How does a small protein grip a surface that is both oily and charged? The target, a response regulator receiver domain from Oxalobacteraceae, offers hydrophobic side chains bordered by acidic ones. A binder has to cover the first kind without stranding the second away from water.

The target sequence: MPTSSPRVLVVDDDCDVADFLTEALGLHGIQACCAYGGAEALQLVREFRPDALLLDLAMLNIDGFDVASAVRATGEVPYLVALSSCNAPATRARTLAAGFNAHLAKPASIDTIVSTLRSRPLPA

Our starting minibinder, 94 residues long: DEERLFAHLSDPRVRKRAERLVQLYADYAGAYGMDGEEVRELFARALAGDREITPEELRERLLALAKPNRSARRQAEFFARFFERKLRRLVRRQ

Predicted complex (target, then binder):
Amino acid sequence: MPTSSPRVLVVDDDCDVADFLTEALGLHGIQACCAYGGAEALQLVREFRPDALLLDLAMLNIDGFDVASAVRATGEVPYLVALSSCNAPATRARTLAAGFNAHLAKPASIDTIVSTLRSRPLPA
Amino acid sequence: DEERLFAHLSDPRVRKRAERLVQLYADYAGAYGMDGEEVRELFARALAGDREITPEELRERLLALAKPNRSARRQAEFFARFFERKLRRLVRRQ
Repeated sequence: MPTSSPRVLVVDDDCDVADFLTEALGLHGIQACCAYGGAEALQLVREFRPDALLLDLAMLNIDGFDVASAVRATGEVPYLVALSSCNAPATRARTLAAGFNAHLAKPASIDTIVSTLRSRPLPA
Repeated sequence: DEERLFAHLSDPRVRKRAERLVQLYADYAGAYGMDGEEVRELFARALAGDREITPEELRERLLALAKPNRSARRQAEFFARFFERKLRRLVRRQ
């Protein structure tokens, strides 16, 4: 059954985490590339044109909330999945209020991440 | 040449990177039902230069810790290869 592979941008300023997640997604048939910070993420959103972002919230300088705000300001609607080391309800509420479509606690299994990305609503 | 990979762990940059990679996998091991402490202890022995733990044996022992399901076993194999590749790249660039 042919399906278009989602194009996913993995964003984390910990390069080992970003590389690990990008490669793990590839094992599940997901086309992914990574950015090691918010500034690079914003550049790659324009160049790679991802269907979804897997976005670490706690980055230095330009954090995950800044990236989400900037992406939404362009009028583009990629699926935004927050990755957070904190699963507190206030953190989850803040991510949803900021326009993220899903919030996953780190560490989420790769199967959970893939399921979340593949459950995204397709644009009309 | 595989047995020499862990001999470079005395270099502070390589050791620091290796320790971060171990923590990363130990964090994800729990998501797949493996005991993160057992994973951490296995890697600590490998990082200490234990001659009984080659990269191949590390892979085999990680697979033994994985639960008998395809996803956990695939992730253990992936991490073992990811860890080895990242260390080789770091050693090459020092």

The structures we will discuss, and every verdict on binding, come from computation rather than measurement. Each step edits the best design so far, which we call the reference. The binder meets the target through its second and fifth helices.

## Step 1: Both helices

We change arginine 17 to tyrosine, alanine 31 to glycine, phenylalanine 78 to leucine and phenylalanine 82 to tyrosine. The variant scores below the reference. Originally, Arg17 pairs with target Asp16, Ala31 touches target Ser109, and both rings cover target Phe20 and Glu23. No reliable pose emerges, so we cannot apportion blame.

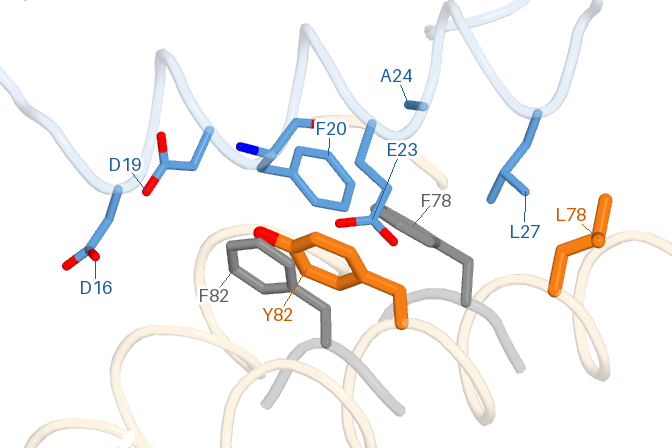
Phenylalanine 82 to tyrosine and phenylalanine 78 to leucine near target Phe20, Glu23 and Leu27, with old side chains gray, new ones orange and target residues blue. In every panel, a dashed line is a polar contact in that particular model; the text counts only contacts that most of the models share.

## Step 2: Loop and helix contacts

Alanine 31 to leucine, tyrosine 32 to phenylalanine, phenylalanine 82 to tyrosine and arginine 85 to asparagine are together predicted to impair binding. The first two positions rest on target Ser109, and neutral asparagine cannot reproduce Arg85's salt bridge to target Glu23. The new arrangement is uncertain.

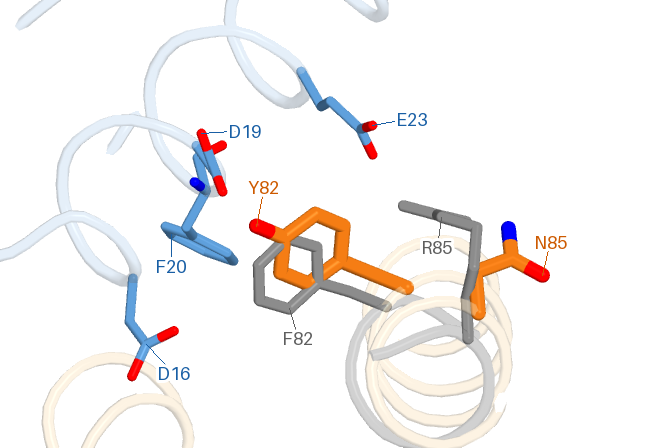
Phenylalanine 82 to tyrosine and arginine 85 to asparagine, beside target Asp19, Phe20 and Glu23.

## Step 3: Shifting charge

Next come aspartate 27 to glutamate, alanine 31 to glutamate, arginine 74 to alanine and phenylalanine 79 to methionine. This also scores below the reference. The original residues touch target Pro107, Ser109, His28 (faintly) and Phe20, respectively. Extra negative charge may suit this acidic site poorly, but we have no trustworthy pose to check.

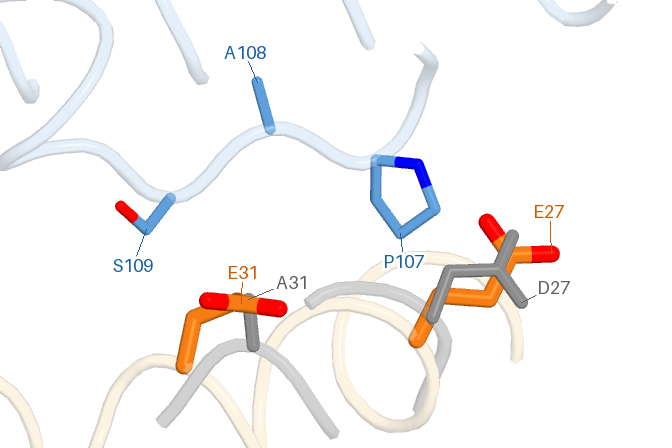
Alanine 31 and aspartate 27 to glutamate, along target Pro107, Ala108 and Ser109.

## Step 4: Position 86

Lysine 86 to serine, alone, is predicted to impair binding. Lysine bridges to target Asp16 and Asp19, whereas serine is short and neutral. The variant cannot be placed confidently; perhaps it gives up those bridges with nothing in return.

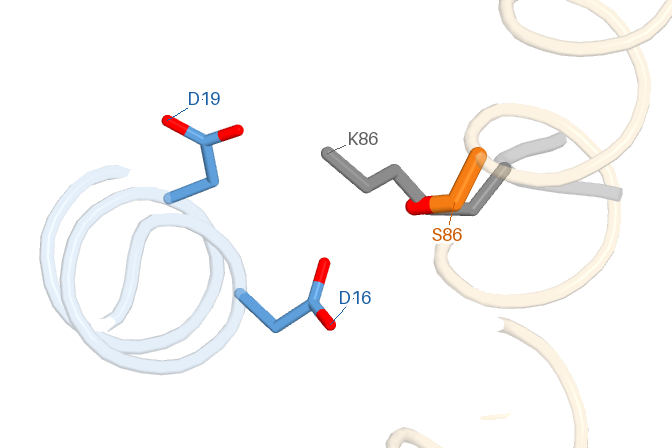
Lysine 86 to serine, with target Asp16 and Asp19.

## Step 5: Along the fifth helix

We combine aspartate 11 to asparagine, glutamine 75 to phenylalanine, phenylalanine 78 to isoleucine and phenylalanine 79 to leucine. The result scores far above the reference and replaces it.

Where glutamine only grazed target Ile110, Phe75 packs against both Ile110 and Phe20. Ile78 retreats to target Leu27, Leu79 lets go of Phe20, and loop position 11 remains without steady contact. Binder Tyr32 gains hydrogen bonds to target Asp111, while Arg20 and Lys86 lose their bridges to target Asp14 and Asp16. A better-placed aromatic ring is a plausible explanation, although no edit is isolated.

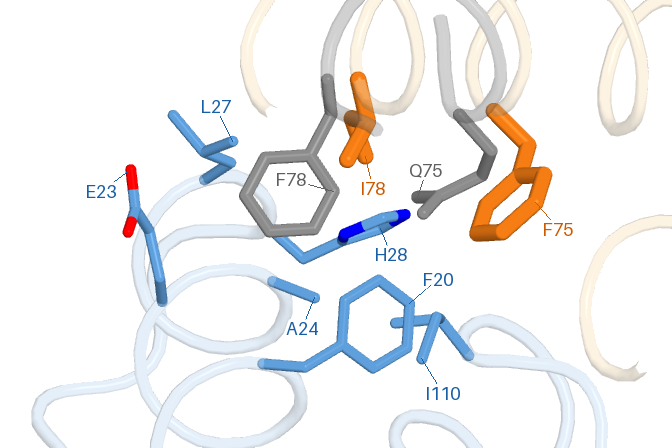
Phenylalanine 78 to isoleucine and glutamine 75 to phenylalanine, near target Phe20, Leu27 and Ile110.

## Step 6: Basic residues

Arginine 17 to glutamate, arginine 81 to phenylalanine, arginine 85 to alanine and lysine 86 to glutamate put the design far below the new reference. Arg81 had leaned on target Leu27, and Lys86 had no steady partner. No convincing pose remains, possibly because the bridges from Arg17 and Arg85 give way to repulsion among acids.

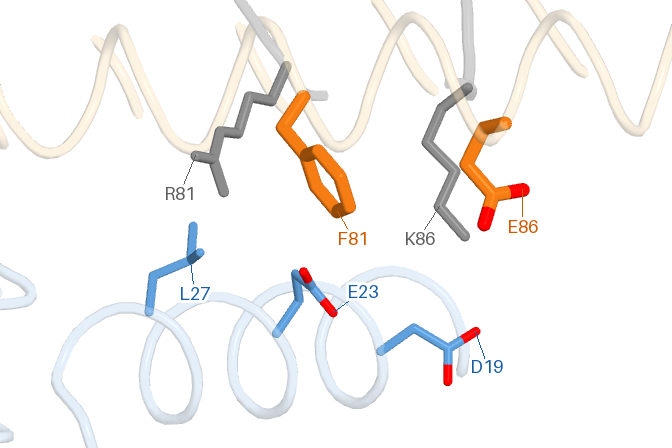
Arginine 81 to phenylalanine and lysine 86 to glutamate, with target Asp19, Glu23 and Leu27.

## Step 7: Mostly the second helix

With leucine 21 to valine, tyrosine 25 to isoleucine, alanine 31 to aspartate and serine 71 to asparagine, the design scores far below the reference. Val21 still touches target Asp16, and Asp31 adds a hydrogen bond to target Ile110's backbone. But the pose shifts: Ile25 only skims target Phe20, where tyrosine packed, and binder Tyr28 leaves target Pro107 and Ala108. That lost packing may outweigh the new bond.

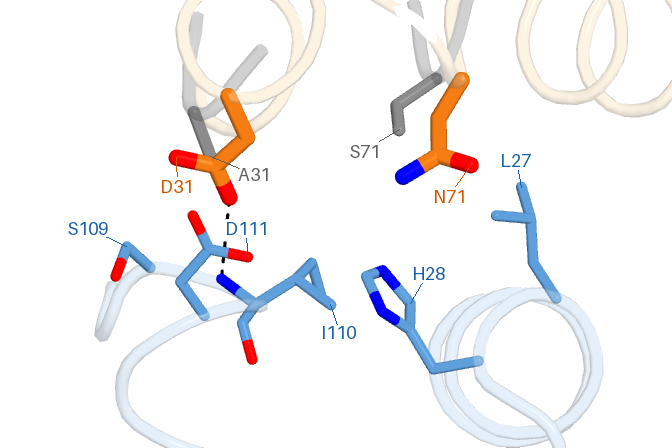
Alanine 31 to aspartate and serine 71 to asparagine near target His28, Ser109 and Ile110, with the old binder overlaid on the new pose.

## Step 8: Moving bulk

We try aspartate 27 to tryptophan, tyrosine 28 to isoleucine, isoleucine 78 to valine and arginine 85 to asparagine. Binding is predicted to be severely impaired. Tyr28 had spanned target Phe20, Leu21, Pro107, Ala108 and Ile110, a reach isoleucine probably cannot match. The pose is unresolved, however, and Arg85's charge is gone too.

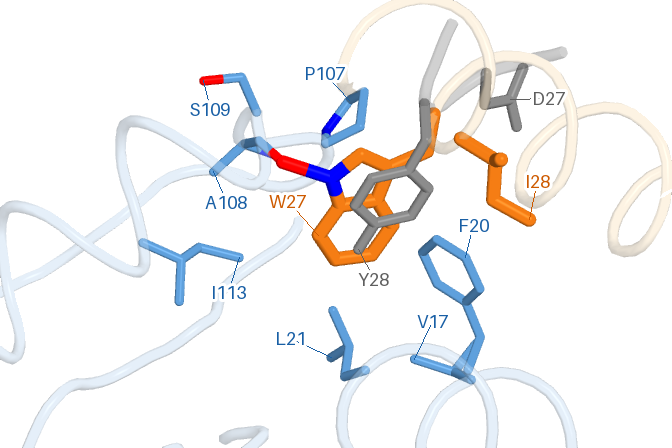
Tyrosine 28 to isoleucine and aspartate 27 to tryptophan, beside target Phe20, Leu21 and Pro107.

## Step 9: Position 17

Arginine 17 to serine scores far below the reference. The salt bridge to target Asp16 disappears, and serine finds no lasting partner. Binder Arg20 regains its bridge to target Asp14, apparently without compensating, which suggests that the location of a charge pair matters.

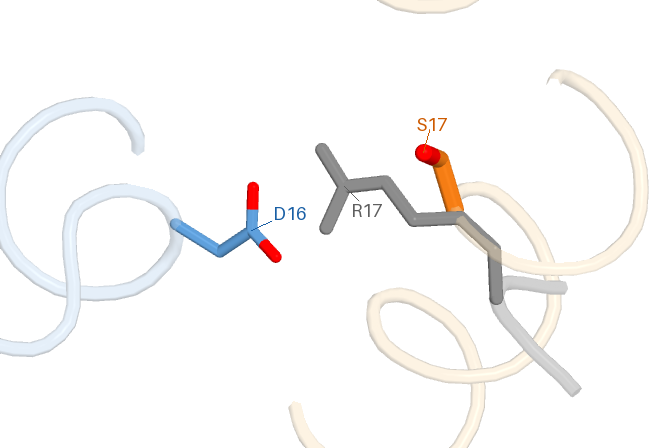
Arginine 17 to serine, opposite target Asp16.

## Step 10: Position 25

Tyrosine 25 to aspartate is predicted to impair binding greatly. Tyrosine lies against target Phe20, and a short carboxylate is presumably a poor neighbour for that ring. The variant has no dependable pose.

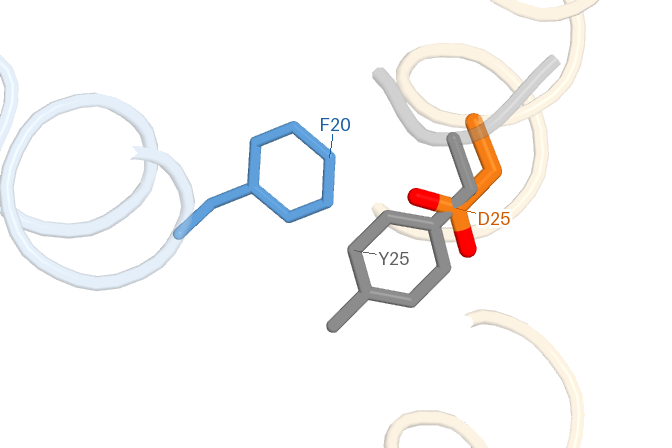
Tyrosine 25 to aspartate beside target Phe20, with the variant overlaid on the earlier pose.

## Step 11: Position 21

Leucine 21 to asparagine lands far below the reference. Leucine packs against target Asp16, so a polar replacement might seem natural, yet the pose becomes uncertain. Nonpolar bulk may be useful even beside an acid.

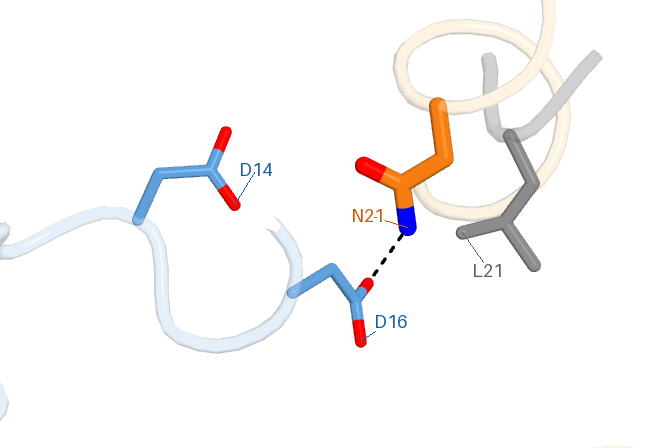
Leucine 21 to asparagine, near target Asp14 and Asp16.

## Step 12: Position 25 again

Tyrosine 25 to methionine scores below the reference, though less badly than aspartate. Methionine fails to hold target Phe20. Binder Leu79 picks up that contact, while Phe82 loses target Glu23. Hydrophobicity alone seems insufficient here; tyrosine's shape probably contributes.

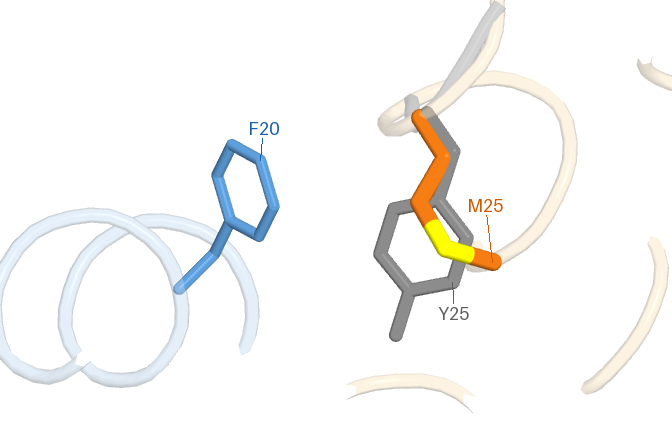
Tyrosine 25 to methionine, with target Phe20.

## Step 13: Loops and the fifth helix

Histidine 8 to phenylalanine, glutamate 52 to arginine, arginine 81 to glutamine and lysine 86 to arginine are predicted to impair binding sharply. Neither loop position, 8 or 52, has steady target contact before or after. Arg86 bridges to target Asp16 and Asp19, but Gln81 loosens from target Leu27 and Tyr32 loses its side-chain contacts with target Asp111. Added salt bridges are no guarantee.

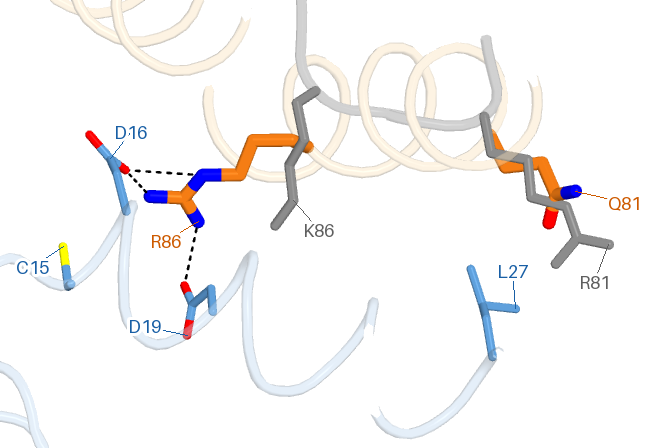
Lysine 86 to arginine and arginine 81 to glutamine, near target Asp16, Asp19 and Leu27.

## Step 14: Side-chain shapes

We change leucine 21 to isoleucine, leucine 24 to valine, tyrosine 28 to histidine and arginine 74 to isoleucine. This scores far below the reference, without a credible pose. Leu24 had covered target Asp16 and Val17, and Arg74 target His28. Smaller residues at 24 and 28 may leave gaps.

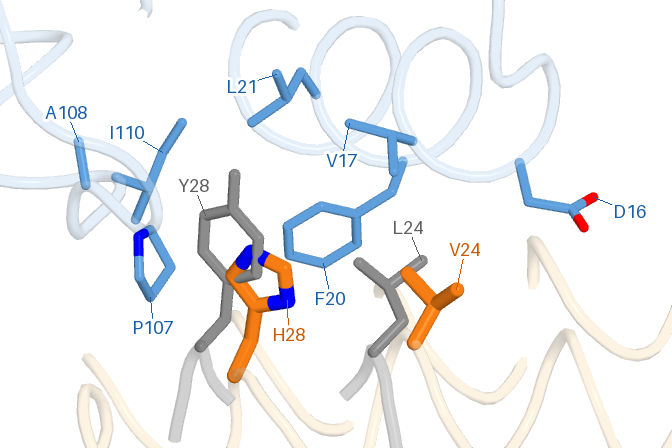
Tyrosine 28 to histidine and leucine 24 to valine, facing target Val17, Phe20 and Pro107.

## Step 15: Position 86 again

Lysine 86 to histidine is predicted to improve binding, and we carry it forward. Lysine had no steady contact; histidine hydrogen-bonds to target Glu23. Binder Phe82 also spreads onto target Ala24 and Leu27, as Arg81 leaves Leu27. The compact polar ring seems to fit this edge better than a long, flexible cation.

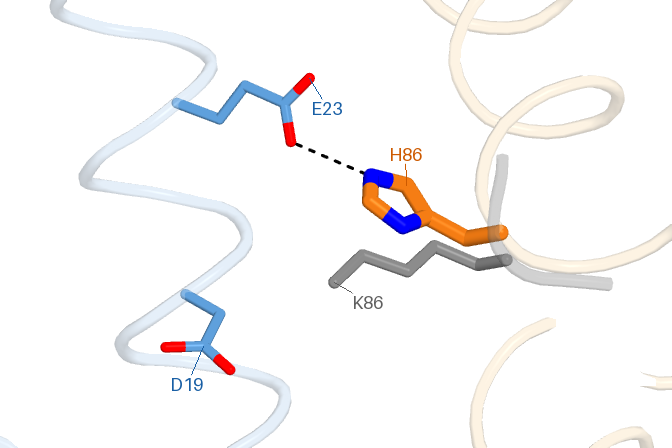
Lysine 86 to histidine, with target Asp19 and Glu23.

## Step 16: Exchanging aromatics

Leucine 21 to tryptophan, tyrosine 32 to asparagine, arginine 74 to glutamine and arginine 85 to tyrosine score far below the updated reference. Trp21 adds a hydrogen bond to target Asp16, and position 74 remains marginal. However, Asn32 loses target Asp111 while keeping Ser109 and Ile110, and Tyr85 merely brushes target Glu23. Either loss could matter.

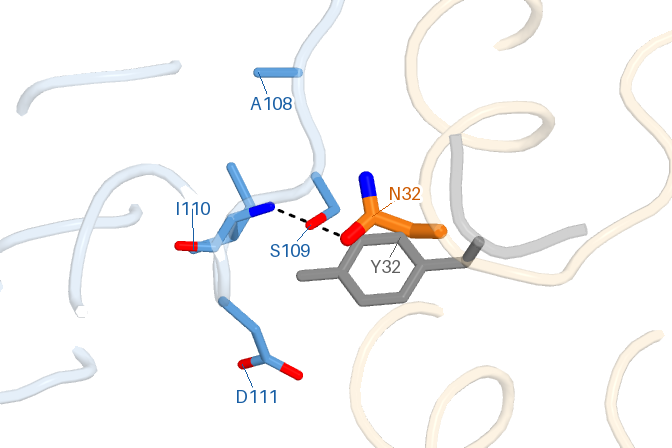
Tyrosine 32 to asparagine, beside target Ser109, Ile110 and Asp111.

## Step 17: Around the target's phenylalanine

Leucine 21 to alanine, tyrosine 25 to phenylalanine, tyrosine 28 to phenylalanine and phenylalanine 75 to glycine bring a large predicted impairment. Positions 25, 28 and 75 all enclosed target Phe20. Glycine removes a ring and may weaken the helix, but with the pose in doubt, we cannot judge the tyrosine hydroxyls separately.

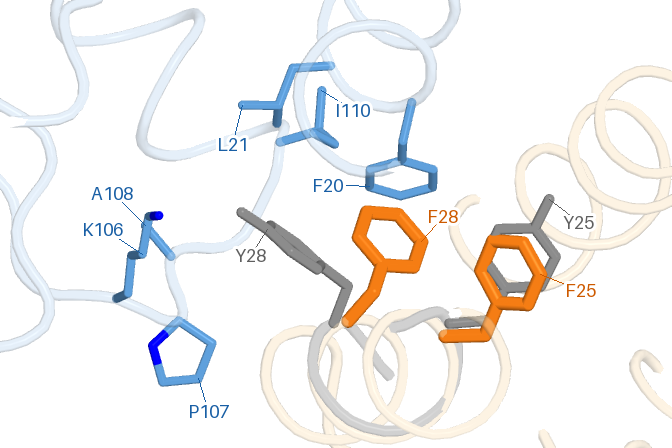
Tyrosines 28 and 25 to phenylalanine, near target Phe20, Pro107 and Ile110.

## What the target asks for

The best design comes from step 15 and carries Asn11, Phe75, Ile78, Leu79 and His86. It scores far above the start, with a confidently predicted interface.

Its sequence: DEERLFAHLSNPRVRKRAERLVQLYADYAGAYGMDGEEVRELFARALAGDREITPEELRERLLALAKPNRSARRFAEILARFFERHLRRLVRRQ

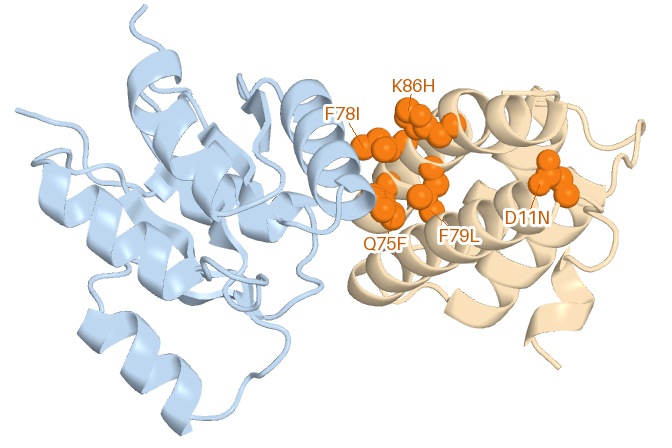
The final complex, with the target pale blue, the binder pale orange and side chains that differ from the start as orange spheres.

The predictions favor enclosing target Phe20 with binder Leu24 and aromatic side chains at 25, 28, 75 and 82, while Ile78 covers target Leu27. Around this centre, they favor Arg17 and Leu21 against target Asp16, Arg85 and His86 against target Glu23, and Tyr32 hydrogen-bonding to target Ile110 and Asp111. Single edits support the choices at 17, 21, 25 and 86; the rest lean on contacts and combined edits.

They argue against shrinking the central rings, making position 21 polar, removing Arg17, or bringing acids toward this acidic surface. A new polar contact appears most useful when the existing packing and anchors survive it.